Mutating a nanobody against a mycobacterial SCP2 domain

How does a nanobody grip a surface where greasy side chains lie among polar groups and positive charges? This site on the SCP2 sterol-binding domain-containing protein from Mycobacterium sp. mixes methionine, leucine and valine with serine, glutamine and arginine. All structures and outcomes here are computed, not measured.

Target: MEKEKYHATIAAVFARSVDKPQMRGLDGTNKTMAFGTIDYPDIAWHIDVSGRAKFVEGEPDSAPVVTATALSDDWVKLFAGKLSATQALMRRKLKVKGSVVALTALPVEIMTRSYEEAIDAGEVTV

Starting nanobody: QVQLVESGGGLVQAGDSLRVSCAGSGFTGGVLVMGWFRQAPGKEREFVASIDWRGSTDYADSVRGRFTISRDNAESMMYLQMNSLKPEDTAVYYCAALVLETDPDGSPYLVQYWGQGTQVTVSS

Structure prediction before any mutation:
């Protein structure tokens, strides 16, 4: 699976997810969440919540409250509902640094819905 | 000190059922997930089943429909009912717990505890 295809697919899911109504509870909290891939360490994203939640390419300017990393294929499995977050944590497929409690506030259901929407829009290349 | 102690392993015939148990004690943090892993000789340890604090379960594809994970009202006991056992299920079965703990600074972190394992052998 090619780096650009994984990057585009994962970014599409996060970008769609930050616009969902369920994300408004994070607006203005300053609880920045960072994300990365294990197989492509130069790829980084974050969700900036200093105002309305925004999906941003690259590393955050200030320390995030939590950083989550996984293999790019495991991100896709998580989004597709083929790998649960709990299984991923117990198997060390999802690595978390910082406040894991903050990460549990993300509605996993909206990520799966965003993935389905991205498929329907022809945005998923993996 | 957190301790996880497995019991109930043994030697059975293919097609038989067996129930293994895990007793947990000494937890100082919130137990988010408990689960079972297994390791056959010469192979890596693999996930079998998990149950989270809400009671939601997850299973490896190789055991789905044959194995059932459960917990009792004590929340410190976990069980794995293994039906229709195959020789391929032969392994040491390990109980595991994923716990949210607090370091001396008050910061939360995740830690995973393991039991010592119980041997399950399925003869053909």
């Amino acid at each position: 699976m090619e780096k650009e295809k994984y990057h585009a697919t994962i970014a599409a899911v996060f970008a769609r997810s930050v616009d969902k109504p369920q994300m408004r509870g994070l607006d203005g909290t300053n609880k920045t969440m960072a994300f990365g891939t294990i197989d492509y360490p130069d790829i980084a994203w974050h969700i900036d919540v200093s105002g309305r939640a925004k999906f941003v390419e690259g590393e955050p300017d200030s320390a995030p409250v939590v950083t989550a990393t996984a293999l790019s294929d495991d991100w896709v499995k998580l989004f597709a509902g083929k790998l649960s977050a709990t299984q991923a944590l117990m198997r060390r497929k999802l690595k978390v640094k910082g406040s894991v409690v903050a990460l549990t506030a993300l509605p996993v259901e909206i990520m799966t819905r965003s993935y389905e929407e991205a498929i329907d829009a022809g945005e998923v290349t993996v | 000190q957190v301790q996880l102690v497995e019991s109930g392993g043994g030697l059975v015939q293919a097609g038989d059922s067996l129930r293994v148990s895990c007793a947990g004690s000494g937890f100082t943090g919130g137990v988010l997930v408990m689960g079972w892993f297994r390791q056959a000789p010469g192979k890596e340890r693999e996930f079998v089943a998990s149950i989270d604090w809400r009671g939601s379960t997850d299973y490896a594809d190789s055991v789905r429909g044959r194995f059932t994970i459960s917990r009792d009202n004590a929340e410190s006991m976990m069980y794995l009912q293994m039906n229709s056992l195959k020789p391929e299920d032969t392994a040491v079965y390990y109980c595991a717990a994923l716990v949210l703990e607090t370091d001396p600074d008050g910061s939360p972190y995740l830690v995973q505890y393991w039991g010592q394992g119980t041997q399950v052998t399925v003869s053909s």

Numbering runs sequentially along each chain, without an antibody scheme, and residues belong to the binder unless marked as the target's. Initially, Val33, Phe37, Leu98 and Gln112 surround target Met90. Phe47 lies against target Gln87 and Arg91, Asp58 hydrogen-bonds to target Ser84 and Gln87, and Leu110 meets target Val100. Each mutant is built on the best design so far, the incumbent.

1. Should we expect improvement from isoleucine in place of Val33, glycine in place of Ser50 and histidine in place of Tyr109? Prediction: yes, and this mutant becomes the incumbent. In CDR1, Ile33 keeps valine's contacts with target Thr86 and Met90 and adds target Leu89. Gly50 only grazes the target, and position 109 makes no lasting contact. Fuller hydrophobic packing may explain the gain, though no mutation is tested alone.

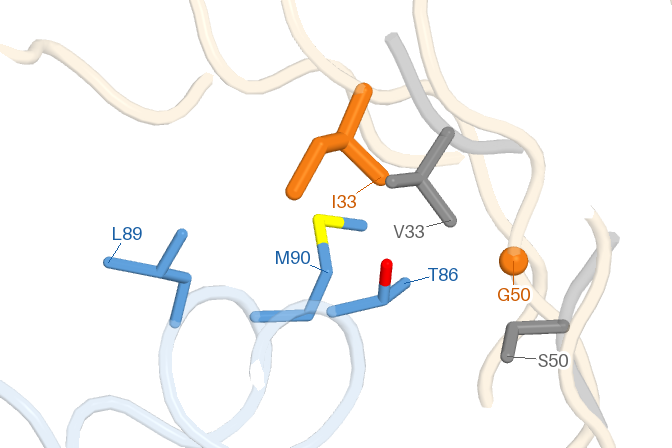
Isoleucine in place of Val33 and glycine in place of Ser50, old side chains gray and new orange, with target Thr86, Leu89 and Met90 in blue. The close-ups each come from a single predicted structure, whose polar contacts are dashed; the description keeps to bonds found in a majority of the models.

2. Which binds more tightly, the incumbent or a mutant with leucine in place of Ile33, arginine in place of Gly50 and asparagine in place of Asp52? Prediction: the incumbent, by far. The mutant cannot be placed reliably. CDR2 positions 50 and 52 lie beside target Thr86, where arginine may lack room.

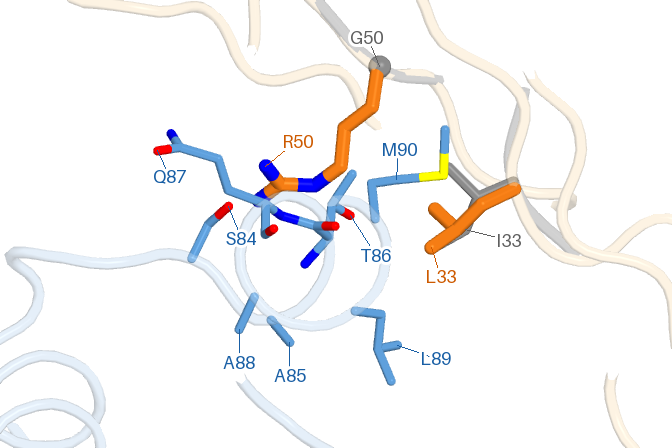
Leucine in place of Ile33 and arginine in place of Gly50, overlaid on the incumbent's pose beside target Ser84 through Met90.

3. What happens to affinity with serine in place of Ile33, serine in place of Tyr59 and methionine in place of Gln112? Prediction: it falls sharply. Ser33 keeps target Met90 but loses target Thr86 and Leu89. Met112 touches target Met90 without glutamine's hydrogen bond to its backbone. Either loss could matter, while position 59 stays peripheral.

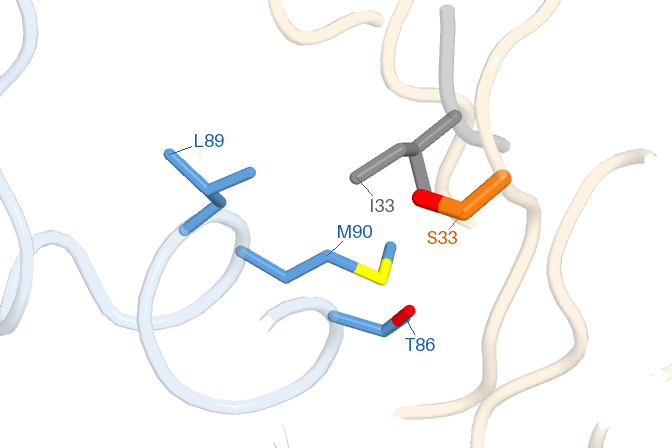
Serine in place of Ile33, with target Thr86, Leu89 and Met90.

4. Would serine in place of Asp52, threonine in place of Pro108 and aspartate in place of Gln112 improve the binder? Prediction: no, expect a large decline. In CDR3, Asp112 trades the backbone hydrogen bond to target Met90 for a salt bridge with target Arg92. Thr108 eases away from target Gly98, and Ser52 has no stable contact. The new charge pair apparently cannot offset these losses.

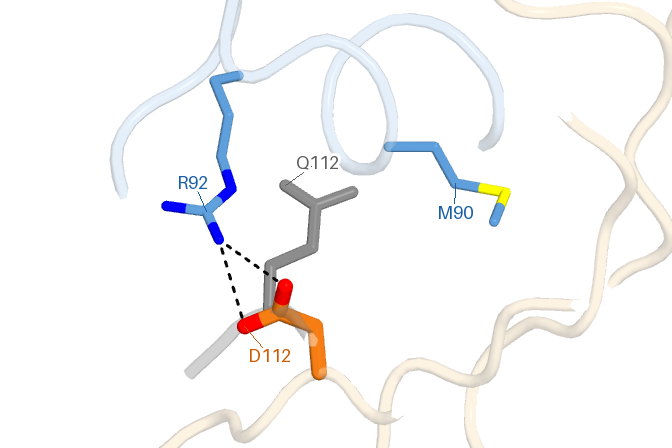
Aspartate in place of Gln112, with target Met90 and Arg92.

5. Compare the incumbent with a mutant carrying glutamine in place of Tyr59, tyrosine in place of Leu100 and phenylalanine in place of Leu110: which binds better? Prediction: the incumbent. Phe110 keeps target Val100 and adds target Val96, Tyr100 only skims the surface, and Gln59 drops a faint contact with target Gln87. The contacts do not clearly explain the decline.

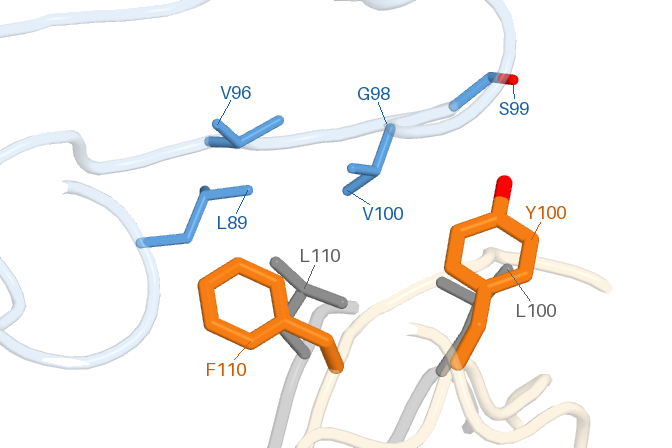
Phenylalanine in place of Leu110 and tyrosine in place of Leu100, with target Val96, Gly98, Ser99 and Val100.

6. What do glutamine in place of Asp58, serine in place of Ala96 and serine in place of Leu98 do to affinity? Prediction: they reduce it greatly. No dependable pose emerges. The incumbent's Asp58 accepts hydrogen bonds from target Ser84 and Gln87, and Leu98 rests on target Leu89, so polar and hydrophobic anchors may both suffer.

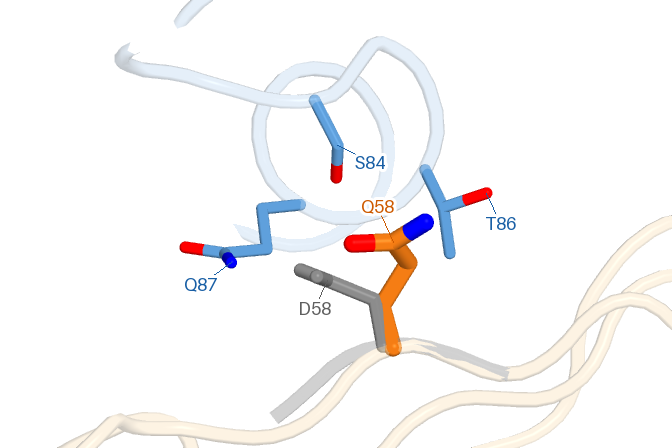
Glutamine in place of Asp58, with target Ser84, Thr86 and Gln87.

7. If we introduce tyrosine in place of Leu32, glycine in place of Arg54 and arginine in place of Pro108, should the binder improve? Prediction: no, expect a decline. Tyr32 still meets target Val100, and position 54 remains unengaged. Arg108 lies against target Val101, whereas proline met target Gly98. Leaving that loop residue may contribute.

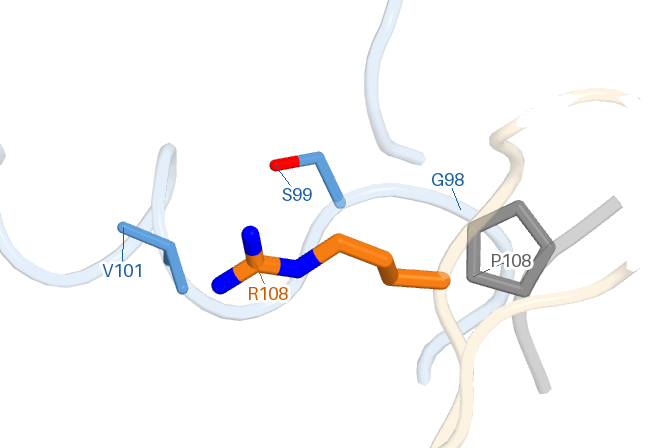
Arginine in place of Pro108, with target Gly98, Ser99 and Val101.

8. Which holds tighter, the incumbent or a mutant with lysine in place of Gly50, lysine in place of Arg54 and methionine in place of Leu110? Prediction: the incumbent, by a wide margin. The mutant's placement is uncertain. Lysine at 50 may crowd target Thr86, and flexible methionine may cover target Val100 less well than leucine.

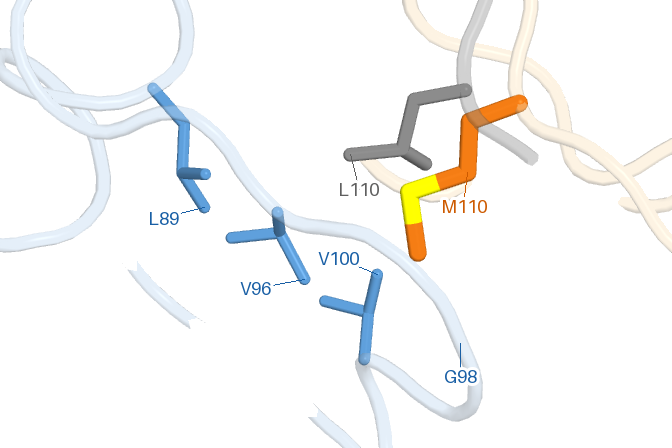
Methionine in place of Leu110, overlaid on the incumbent's pose beside target Leu89, Val96, Gly98 and Val100.

9. How does affinity respond to tyrosine in place of Gly35, leucine in place of Trp53 and tryptophan in place of Leu98? Prediction: it drops steeply. There is no trustworthy pose to inspect. Gly35 and Leu98 face target Met90 and Leu89 respectively, where two large rings may not fit. Trp53's contact with target Thr104 is also at risk.

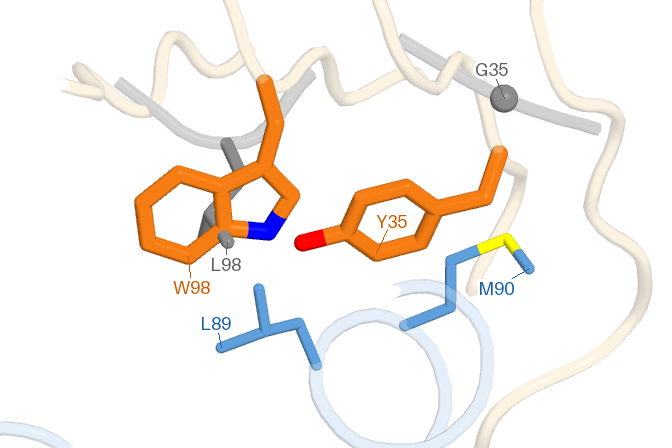
Tryptophan in place of Leu98 and tyrosine in place of Gly35, with target Leu89 and Met90.

10. Should leucine in place of Ile33, serine in place of Arg54 and glutamate in place of Asp58 help? Prediction: no, expect a severe decline. The binding geometry is unresolved. Leucine branches differently from isoleucine, and glutamate's extra carbon may misalign the hydrogen bonds to target Ser84 and Gln87, so similar chemistry may not be enough.

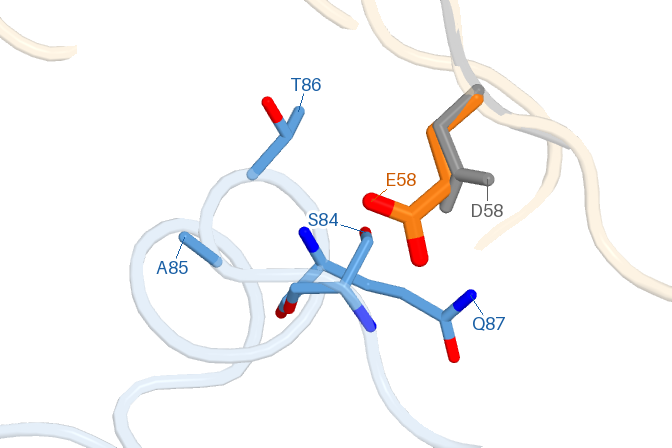
Glutamate in place of Asp58, overlaid on the incumbent's pose beside target Ser84 through Gln87.

11. Which binds more tightly, the incumbent or a mutant with arginine in place of Leu32, threonine in place of Asp52 and isoleucine in place of Pro108? Prediction: the mutant, which becomes the incumbent. Ile108 adds a backbone-to-backbone hydrogen bond with target Gly98, plausibly because it has the amide hydrogen that proline lacks. Thr52 settles against target Thr86 as Ile33 leaves it. Arg32 releases target Val100, but Trp53 now covers target Val100 and Val101, and Val31 also reaches the latter. No one mutation can be given the credit.

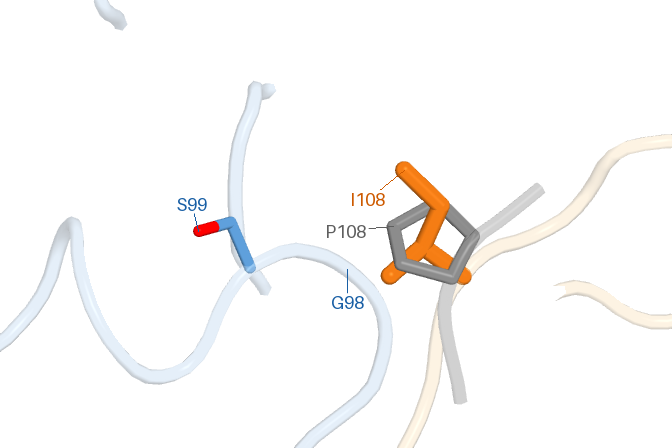
Isoleucine in place of Pro108, with target Gly98 and Ser99.

12. What do tyrosine in place of Ser107, glutamate in place of Ile108 and tyrosine in place of His109 do to affinity? Prediction: they leave it about the same, so the incumbent stays. Glu108 preserves the backbone bond to target Gly98 and adds a hydrogen bond to target Ser99, while both tyrosines merely brush the target. Backbone may matter more than side chain here.

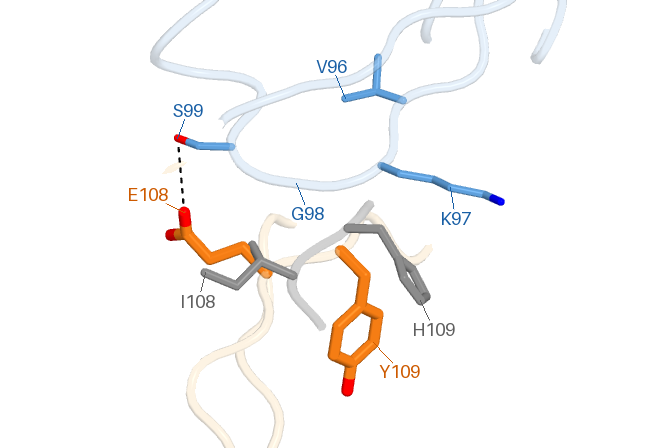
Glutamate in place of Ile108 and tyrosine in place of His109, with target Val96 through Ser99.

13. Would phenylalanine in place of Ile33, proline in place of Gly50 and alanine in place of Ser107 bring improvement? Prediction: no, expect a large decline. Phe33 and Pro50 both gain packing against target Thr86, and Ala107 stays unengaged, but Trp53 loses target Val100 and Val101. Added bulk may shift CDR2 away from those valines.

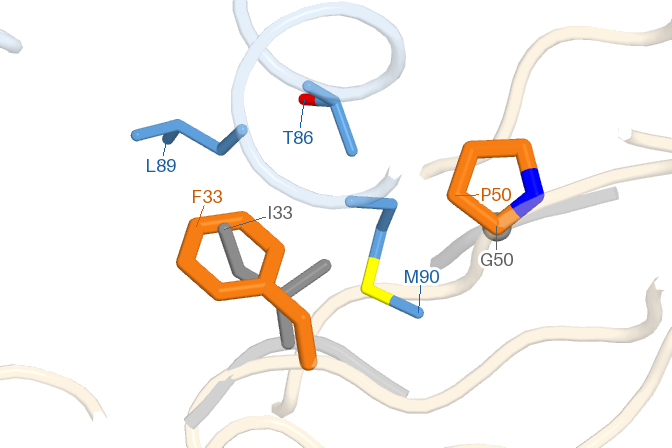
Phenylalanine in place of Ile33 and proline in place of Gly50, with target Thr86, Leu89 and Met90.

14. Set the incumbent against a mutant with leucine in place of Trp53, asparagine in place of Asp58 and valine in place of Leu98: which binds better? Prediction: the incumbent, by far. No convincing pose is found. Smaller side chains may leave gaps at target Val100, Val101, Leu89 and Met90, while asparagine removes the charge facing target Ser84 and Gln87.

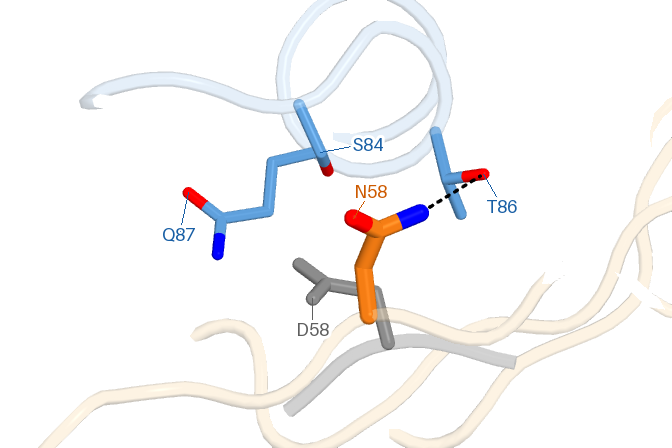
Asparagine in place of Asp58, with target Ser84, Thr86 and Gln87.

15. What becomes of affinity with lysine in place of Asp58, isoleucine in place of Leu100 and asparagine in place of Ile108? Prediction: it is greatly reduced. The pose is too uncertain to read. Lysine's side chain cannot accept aspartate's hydrogen bonds, and the other mutations may disturb packing at target Val100 and Gly98.

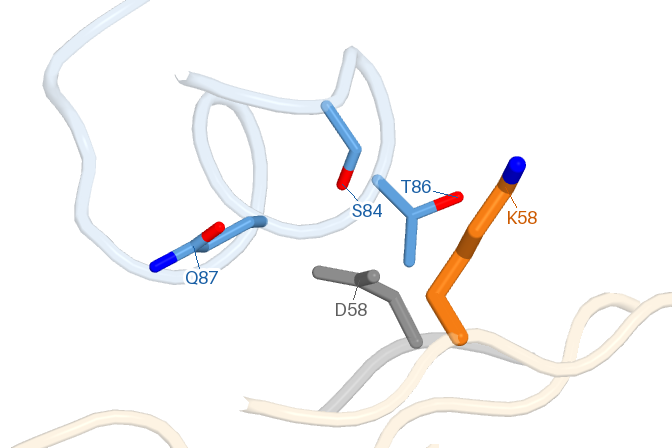
Lysine in place of Asp58, with target Ser84, Thr86 and Gln87.

The best design carries the mutations of mutants 1 and 11 and is predicted to bind far better than the starting nanobody, with a confidently modelled interface.

Final nanobody: QVQLVESGGGLVQAGDSLRVSCAGSGFTGGVRIMGWFRQAPGKEREFVAGITWRGSTDYADSVRGRFTISRDNAESMMYLQMNSLKPEDTAVYYCAALVLETDPDGSIHLVQYWGQGTQVTVSS

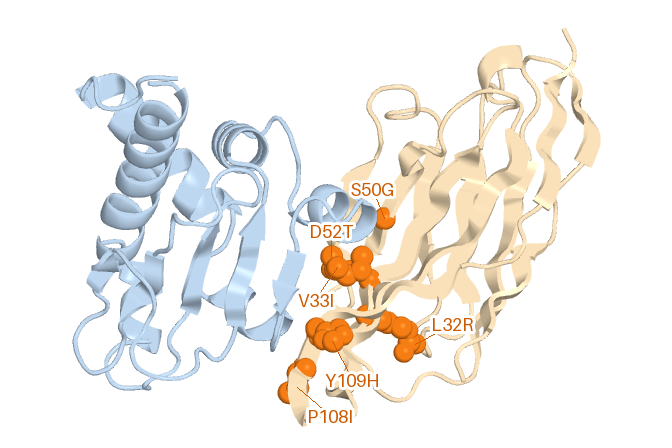
The final complex, with the target pale blue, the binder pale orange and side chains that differ from the start as orange spheres.

What does this target want from a binder? The predictions favor well-fitted hydrophobic side chains over two patches: Ile33, Phe37, Phe47 and Leu98 around target Leu89 and Met90, and Val31, Trp53, Leu100 and Leu110 around target Val100 and Val101. Alongside these, they favor Thr52 against target Thr86 and hydrogen bonds that join Asp58 to target Ser84 and Gln87, Gln112 to the backbone of target Met90, and the backbone at 108, whether isoleucine or glutamate, to target Gly98.

They disfavor replacing Asp58, Leu98 or Gln112, putting leucine, serine or phenylalanine at 33, and putting long basic residues or proline at 50. Because the mutations come in groups, each of these preferences remains an inference.